# Substitutions in an antibody Fv designed against a DUF4160 protein

The target was a DUF4160 domain-containing protein from Desulfovibrionaceae.

Target sequence: MLVSGEKLISPTIHRINKIKISLNANDHNSPHIHVVSPDFIVLINIRTCEVFKGQARAAQLNDVLSWVKENQEWLLEEWEKRGK

Starting Fv, each chain numbered sequentially (H: heavy, L: light; target residues take no prefix): VH: QVQLQQSGAEVMKPGASVKISCKGTGYDSDGDFFEWVKQRPGHGLERIGEIFLLYRGPNYNEKFRGKATFTADKSSKTAYMQLSSLTSEDSAVYYCARSTEDNPYMDYWGQGTSVTVSS VL: DVLMTQTPLSLPVSLGDQASISCRSSQSLSDSLIRNSVEWYLQKPGQSPKLLIYKVSNRASGVPDRFSGSGSGTDFTLKISRVEAEDLGVYYCFQNLLASATFGGGTKLEIK

In silico complex, binder last:
Amino acid sequence: MLVSGEKLISPTIHRINKIKISLNANDHNSPHIHVVSPDFIVLINIRTCEVFKGQARAAQLNDVLSWVKENQEWLLEEWEKRGK
Amino acid sequence: QVQLQQSGAEVMKPGASVKISCKGTGYDSDGDFFEWVKQRPGHGLERIGEIFLLYRGPNYNEKFRGKATFTADKSSKTAYMQLSSLTSEDSAVYYCARSTEDNPYMDYWGQGTSVTVSS
Amino acid sequence: DVLMTQTPLSLPVSLGDQASISCRSSQSLSDSLIRNSVEWYLQKPGQSPKLLIYKVSNRASGVPDRFSGSGSGTDFTLKISRVEAEDLGVYYCFQNLLASATFGGGTKLEIK
């Protein structure tokens, strides 16, 4: 927990090649993940498994979206832990 | 109140570079995307790209790759766009806009920065 | 790239008229993996653009209910049920689907 109020990049929870996936704080946002690569950044809603911010081509995201769909329950549990 | 304040108008020579700033104030959230939009007279709006402030990670429209370069200073909530190798086609008003993780739409806009490239 | 084509380019109206502006995308914006996002912006003379509609049909905060958005696939429409003087300006549709986000060419709403 940040005592100083300073913003930090959350640790990577999963990697697919050069793509890093992380969960941030859930105080105010719908459940989502940050998907960061050298070529793009997108935000994906965990409940809908859909990109809602950022731009990437569908081909760049196929493996990520499959992984999110397959791990949706675990991601929602991890999201809830961070909102506690 | 959320405000985006852009740097002032620029008159530039062909071949030069210019750097435009956009400072966000009146909010504390860390989920900012700064969007950049070009408007030439008679040509409507063109989206140049965005930068996610948290990661300083840019995403460019392919048309502007190599023309525009985005940077940001996270602590001051300031985004920058540099335009290189200026030509008359770069004469336009350039807007910044804010979108966020919570509101991923351009709901706040800067006042615009006029860039004039003259021989 | 997704091309957004707006019609008409100029829409002369009398105050109180209904106005309808069309936006057509070159590709379907219905993708089962990526949620399409069509937005509408108004730029009044001498001002920065302002968000009117997001996610096809949702009004942004403070936008009067005389504005409505609709559409799916490739065809999207903005309607104004009773045009007021404050509605005059240039309207832009915008798609925020994967790859390059793109504005339409604009529709100028003006008095006859």

All structures and binding effects described here were predicted by a model, and none was measured.

## Tyrosine in place of H:Phe52 and H:Leu54

In the starting design, which served as the initial reference, H:Phe52 lay against His34 and Ile41, and H:Leu54 against Ile9. The mutant was far less likely to bind, by the model, and could not be placed reliably. Added bulk and hydroxyl groups may have suited this largely nonpolar patch poorly.

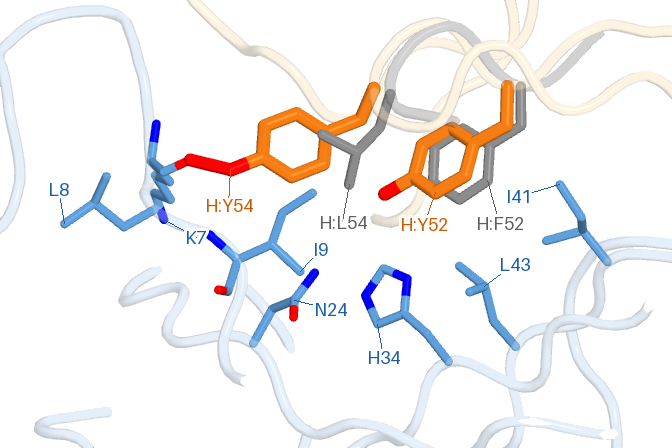
Tyrosines at H:52 and H:54 near Ile9, His34 and Ile41, with old side chains gray, new ones orange and target residues blue. These views use one predicted model apiece and draw its polar contacts as dashes; the text goes by what most predictions agree on, which may be fewer bonds.

## Glutamine in place of H:Phe33, lysine in place of L:Arg35

H:Phe33 rested on Leu43 and Lys53, while L:Arg35 formed a salt bridge with Glu50. The pair was predicted to be strongly deleterious, leaving no dependable pose. Since lysine preserved the charge, loss of the aromatic ring was the likelier cause.

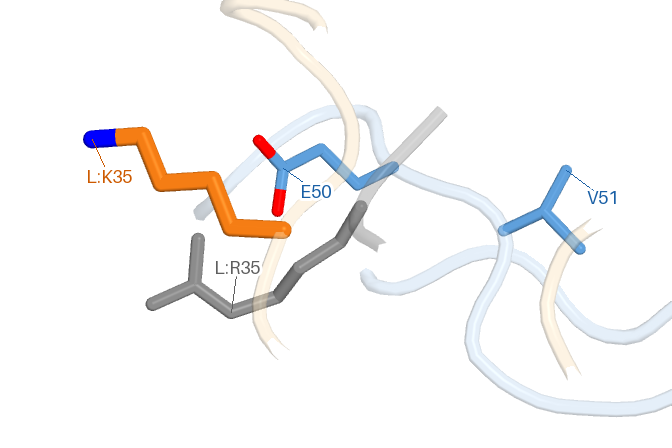
Lysine at L:35 beside Glu50 and Val51, overlaid on the earlier pose.

## Tyrosine in place of H:Gly57, aspartate in place of H:Ser99, glycine in place of H:Pro104, lysine in place of L:Arg35

H:Gly57 grazed Ile41, H:Ser99 hydrogen-bonded to Lys53, H:Pro104 contacted Phe52 and Lys53, and L:Arg35 paired with Glu50. This mutant scored far below the reference, and its pose was uncertain. Glycine may have loosened CDR-H3, but no substitution could be singled out.

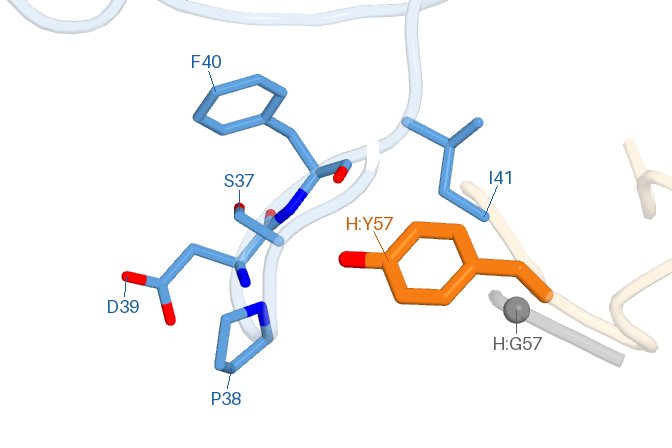
Tyrosine at H:57 near Asp39, Phe40 and Ile41.

## Asparagine in place of H:Asp28, threonine in place of H:Asp30 and H:Pro104, histidine in place of H:Asp32

Of the aspartates, only H:Asp30 made a steady contact, with Lys7; H:Pro104 sat against Phe52 and Lys53. Predicted binding weakened greatly, and no convincing complex emerged. Removing the proline or the cluster of negative charge could have been responsible.

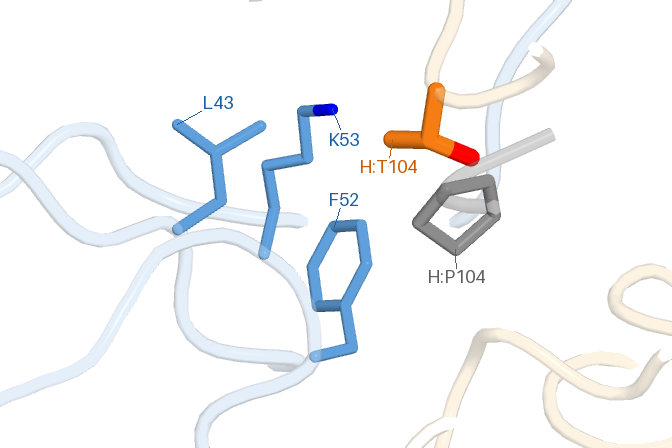
Threonine at H:104 near Leu43, Phe52 and Lys53.

## Leucine in place of H:Phe33, arginine in place of H:Glu101

Both original residues touched Leu43; H:Phe33 also met Lys53, and H:Glu101 hydrogen-bonded to His32 and His34. The model judged binding much less likely and settled on no pose. Arginine cannot accept hydrogen bonds as a carboxylate does, which may have compounded the loss of the ring.

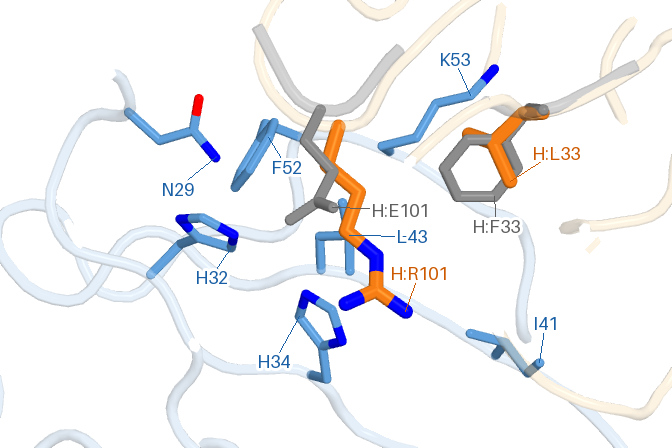
Leucine at H:33 and arginine at H:101 near His32, His34 and Leu43, overlaid on the earlier pose.

## Phenylalanine in place of L:Ile34

L:Ile34 leaned on Val51, in a target strand. This substitution was predicted to strengthen binding, and the mutant became the reference. Phenylalanine kept the Val51 contact, while H:Asn59 newly packed against Gln55. The broader ring probably covered the nonpolar surface more fully.

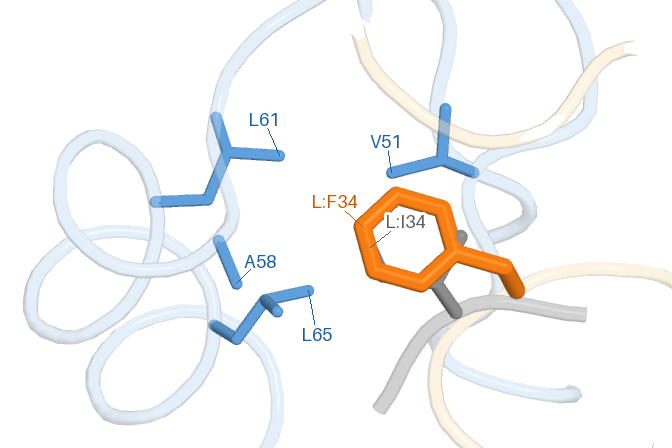
Phenylalanine at L:34 near Val51, Ala58, Leu61 and Leu65.

## Glycine in place of H:Asp30, tryptophan in place of H:Asp102, glutamine in place of L:Leu33, leucine in place of L:Ala99

H:Asp30 hydrogen-bonded to the Lys7 backbone, and H:Asp102 brushed Asn29. L:Leu33 touched Leu65 and made a backbone hydrogen bond with Val51, as L:Ala99 did with Ala56. The combination was predicted to be neutral and was not kept.

Glycine scarcely reached Lys7, and glutamine retained the Val51 bond but lost Leu65. Tryptophan met His28, and leucine traded the backbone bond for packing on Ala56 and Arg57. Gains and losses may have cancelled.

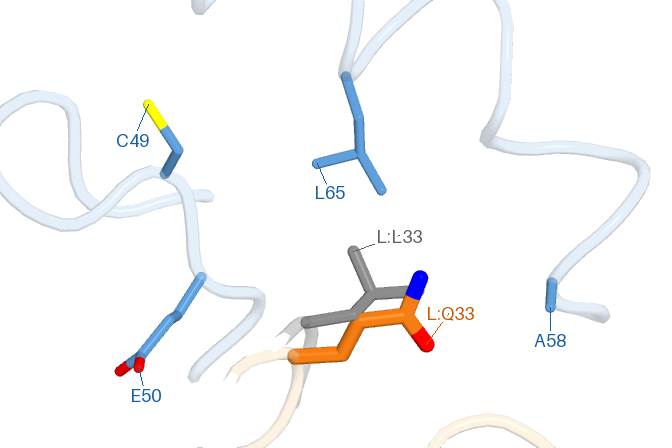
Glutamine at L:33 near Cys49, Ala58 and Leu65.

## Isoleucine in place of H:Phe33, valine in place of H:Pro104

Both residues flanked Lys53, and H:Phe33 also covered Leu43. The mutant scored below the reference. Valine contacted Phe52 and Lys53, with a backbone hydrogen bond to the latter, but isoleucine reached only Lys53. The contacts of H:Phe52 with His34 and H:Asn59 with Gln55 also disappeared, suggesting a looser fit overall.

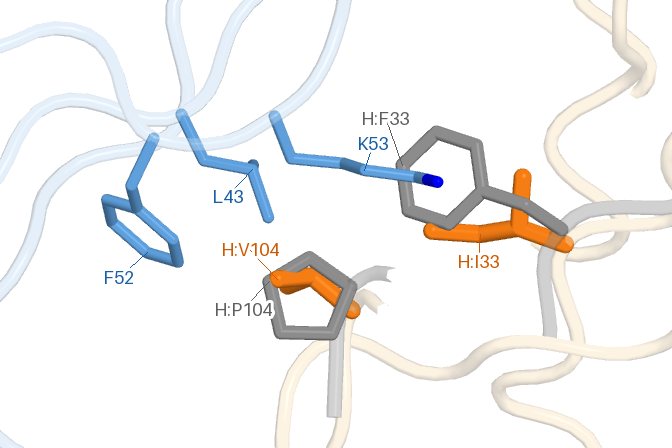
Isoleucine at H:33 and valine at H:104 near Leu43, Phe52 and Lys53.

## Valine in place of H:Leu54, leucine in place of L:Phe34

H:Leu54 lay against Lys7 and Ile9, and L:Phe34 against Val51. Together the substitutions were predicted to weaken binding severely, and the pose became unreliable. Shrinking both side chains may have left gaps at separate parts of the interface.

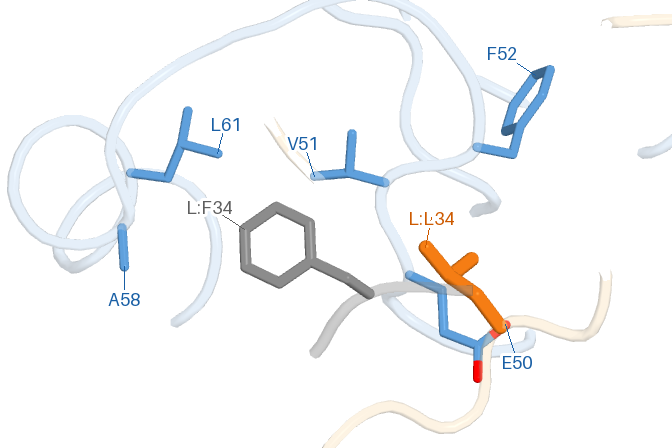
Leucine at L:34 near Val51, Ala58 and Leu61, overlaid on the earlier pose.

## Leucine in place of H:Asp30, valine in place of L:Leu33

H:Asp30 engaged Lys7, while L:Leu33 contacted Val51 and Leu65. The mutant scored about level with the reference, which was retained. Valine preserved both contacts, and the new leucine met Glu6. H:Leu54 and H:Glu101 lost Lys7, and H:Asn59 lost Gln55, so these interactions apparently contributed little.

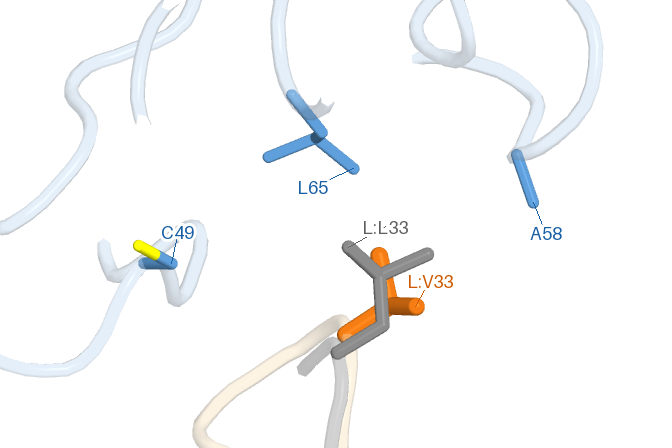
Valine at L:33 near Cys49, Ala58 and Leu65.

## Tyrosine in place of H:Phe52, glutamate in place of H:Asp102

H:Phe52 spanned His34 and Ile41, whereas H:Asp102 only skimmed Asn29. By the model, this mutant was less likely to bind. Tyrosine kept His34, but both it and H:Tyr55 lost Ile41, and glutamate merely grazed His28 and Asn29. The added hydroxyl was the more plausible cause.

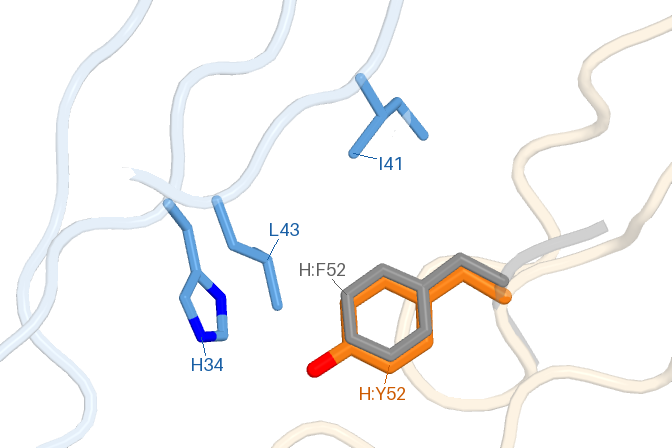
Tyrosine at H:52 near His34, Ile41 and Leu43.

## Glutamate in place of H:Phe33

The ring of H:Phe33 lay on Leu43 and Lys53. Its replacement alone was predicted to be highly deleterious, with no trustworthy pose. Although glutamate could in principle pair with lysine, the site seemed to need a broad nonpolar face, consistent with the glutamine, leucine and isoleucine mutants.

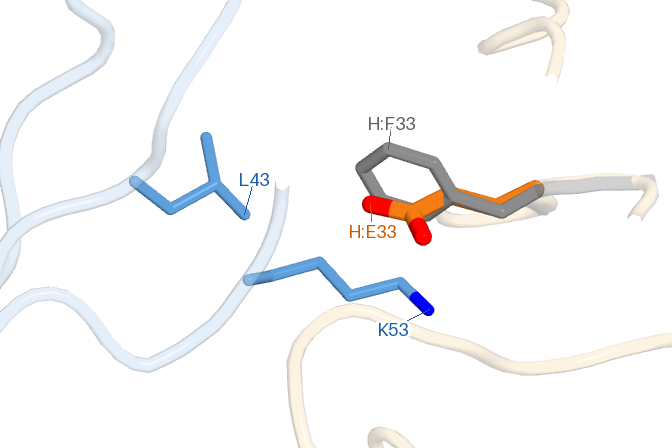
Glutamate at H:33 near Leu43 and Lys53, overlaid on the earlier pose.

## Glutamate in place of H:Asp102, valine in place of L:Arg35

In the reference, H:Asp102 only brushed Asn29, and L:Arg35 now had little contact with Glu50. The pair was predicted to be beneficial and was carried forward.

Valine packed against Glu50 and Phe52 and formed a backbone hydrogen bond with Val51. L:Leu97 gained Phe52 and Lys53, although H:Tyr55 lost Ile41 and H:Asn59 lost Gln55. Glutamate remained peripheral. A compact, β-branched residue may have let CDR-L1 settle against the strand, though its effect was not isolated.

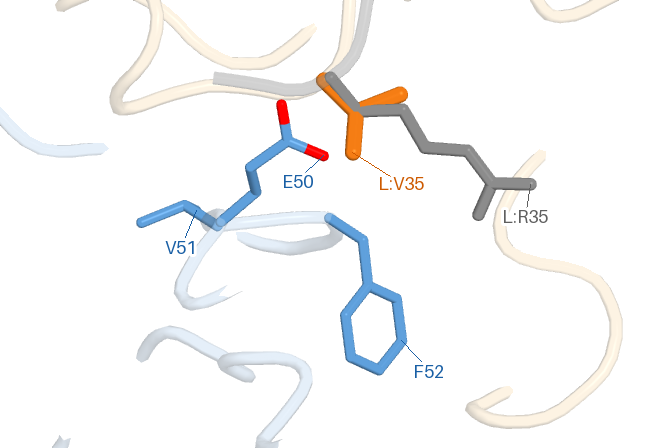
Valine at L:35 beside Glu50, Val51 and Phe52.

## Threonine in place of H:Asp30 and H:Pro58, leucine in place of H:Glu50, tyrosine in place of H:Asn103

H:Glu50 formed a salt bridge with Lys53, H:Asp30 grazed Lys7, and the other two had no stable target contact. This mutant scored above the reference and replaced it.

H:Leu50 lightly touched Ile41, Lys53 and Gln55, and H:Thr58 skimmed Asp39, Phe40 and Ile41; H:Thr30 and H:Tyr103 made no lasting contact. H:Tyr55 exchanged hydrogen bonds to Ser22 and His34 for packing on Pro11 and Ser22, and H:Asn59 regained Gln55. H:Arg47 no longer lay close to the like charge of Lys53. Relief of that repulsion may have helped, but no single substitution could be credited.

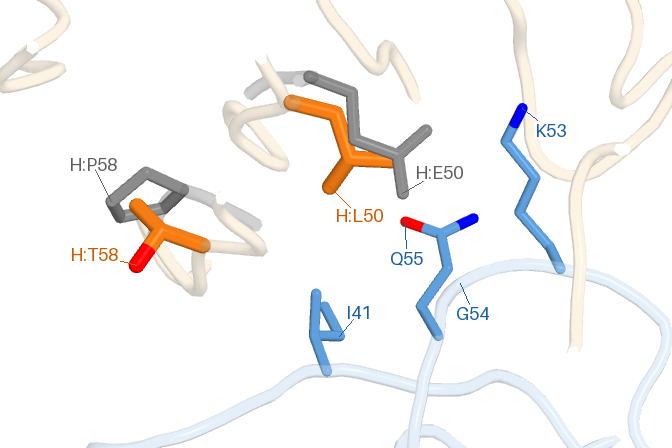
Leucine at H:50 and threonine at H:58 near Ile41, Lys53 and Gln55.

## Valine in place of H:Phe52, arginine in place of H:Tyr55, isoleucine in place of L:Leu97, lysine in place of L:Ala101

H:Phe52 covered His34 and Ile41, while H:Tyr55 met Pro11, Ser22, His34 and Val36. L:Leu97 touched Phe52 and Lys53, and L:Ala101 touched Gln55. Binding became far less likely, by the model, and the complex was poorly defined. Removing both rings and introducing positive charges probably disrupted the packing.

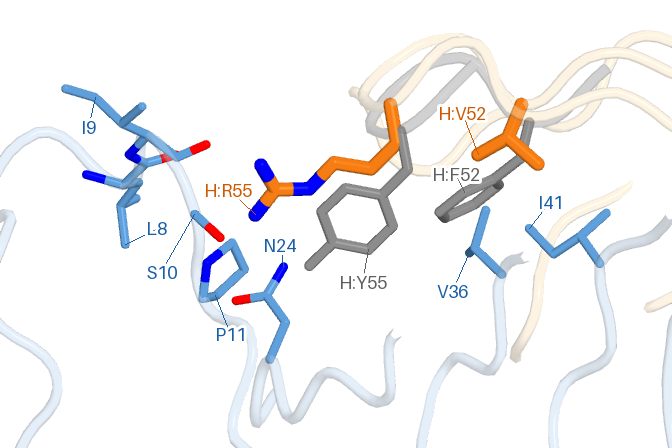
Valine at H:52 and arginine at H:55 near Pro11, Val36 and Ile41, overlaid on the earlier pose.

## Phenylalanine in place of L:Leu33 and L:Leu98

L:Leu33 fitted against the helical Ala58 and Leu65 and bonded through its backbone to Val51; L:Leu98 bonded likewise to Ala56. The mutant fell far below the reference in score and had no reliable pose. Either ring may have crowded the backbone pairing.

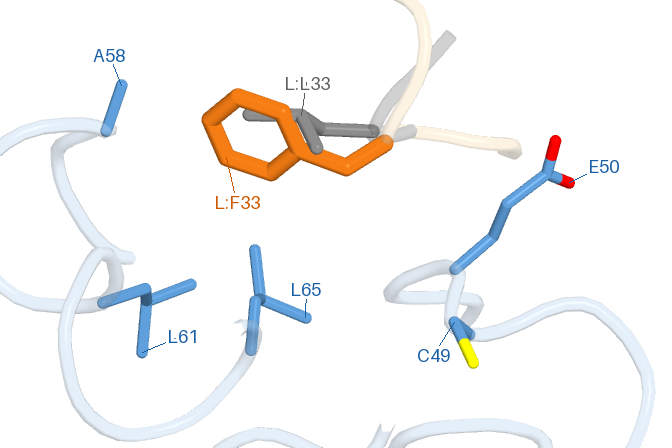
Phenylalanine at L:33 near Ala58, Leu61 and Leu65.

## Leucine in place of H:Tyr55

H:Tyr55 rested on Pro11, Ser22, His34 and Val36. The predicted effect was neutral, and tyrosine was kept. Leucine held only His34 and Val36, while H:Glu101 gained a hydrogen bond to Asn24. Nonpolar cover of that central pair appeared sufficient.

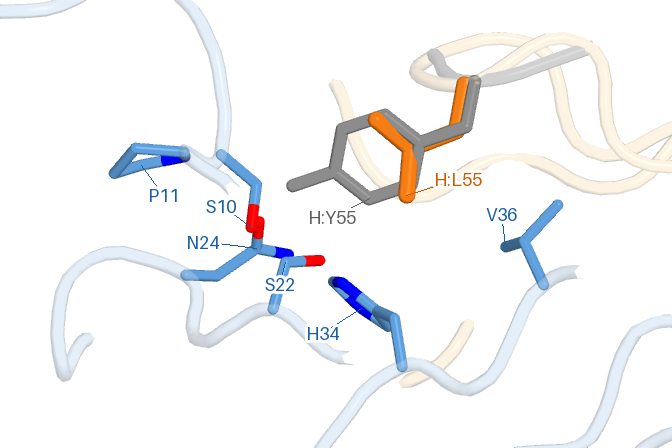
Leucine at H:55 near Pro11, Ser22, His34 and Val36.

## Glycine in place of L:Leu97, phenylalanine in place of L:Ala99

L:Leu97 contacted Phe52 and Lys53, and L:Ala99 contacted Arg57. Predicted binding was essentially unchanged, so the reference stood. Glycine made no steady contact, H:Tyr55 lost Pro11, and L:Asn96 lost its backbone bond to Gln55. Phenylalanine packed on Ala56 and Arg57, perhaps compensating.

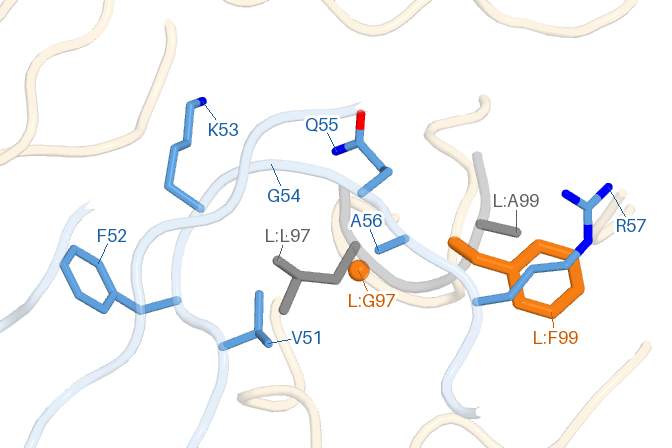
Glycine at L:97 and phenylalanine at L:99 along the target from Phe52 to Arg57.

## The resulting design and what the target favored

The best design carried H:Thr30, H:Leu50, H:Thr58, H:Glu102, H:Tyr103, L:Phe34 and L:Val35. It scored far above the starting Fv, with a confidently modelled interface.

Final sequence: VH: QVQLQQSGAEVMKPGASVKISCKGTGYDSTGDFFEWVKQRPGHGLERIGLIFLLYRGTNYNEKFRGKATFTADKSSKTAYMQLSSLTSEDSAVYYCARSTEEYPYMDYWGQGTSVTVSS VL: DVLMTQTPLSLPVSLGDQASISCRSSQSLSDSLFVNSVEWYLQKPGQSPKLLIYKVSNRASGVPDRFSGSGSGTDFTLKISRVEAEDLGVYYCFQNLLASATFGGGTKLEIK

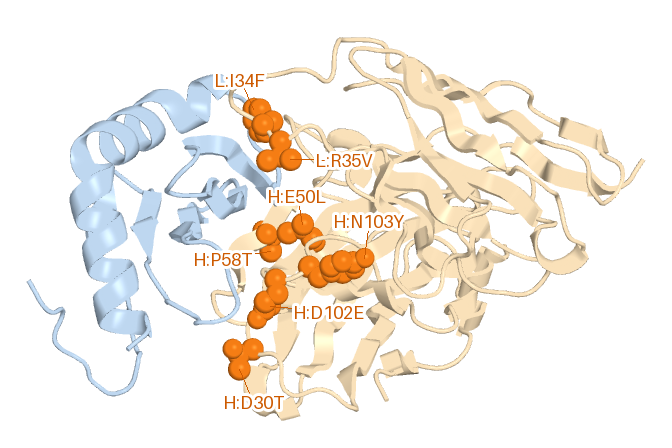
The final complex, with the target pale blue, the binder pale orange and substituted side chains as orange spheres.

The predictions favored a hydrophobic heavy-chain surface against the target's strands: phenylalanine at H:33 over Leu43 and Lys53, phenylalanine at H:52 over His34 and Ile41, and tyrosine or leucine at H:55 over His34 and Val36. Around it, H:Glu35 and H:Ser99 held Lys53, H:Glu101 bonded to His32 and His34, and H:Arg47 and H:Asn59 engaged Gln55.

On the light chain, the model favored phenylalanine at L:34 against Val51, a compact valine at L:35, and backbone hydrogen bonds from L:33 and L:35 to Val51 and from L:98 to Ala56. Positions H:30 and L:99 appeared permissive, and the salt bridges of H:Glu50 and L:Arg35 appeared dispensable.

The clearest change to avoid, on these predictions, was replacing H:Phe33, especially with an acid. Replacing H:Phe52, H:Leu54 or H:Pro104, reversing the charge at H:101, and placing rings at L:33 and L:98 were also disfavored, although each was tested only alongside other substitutions.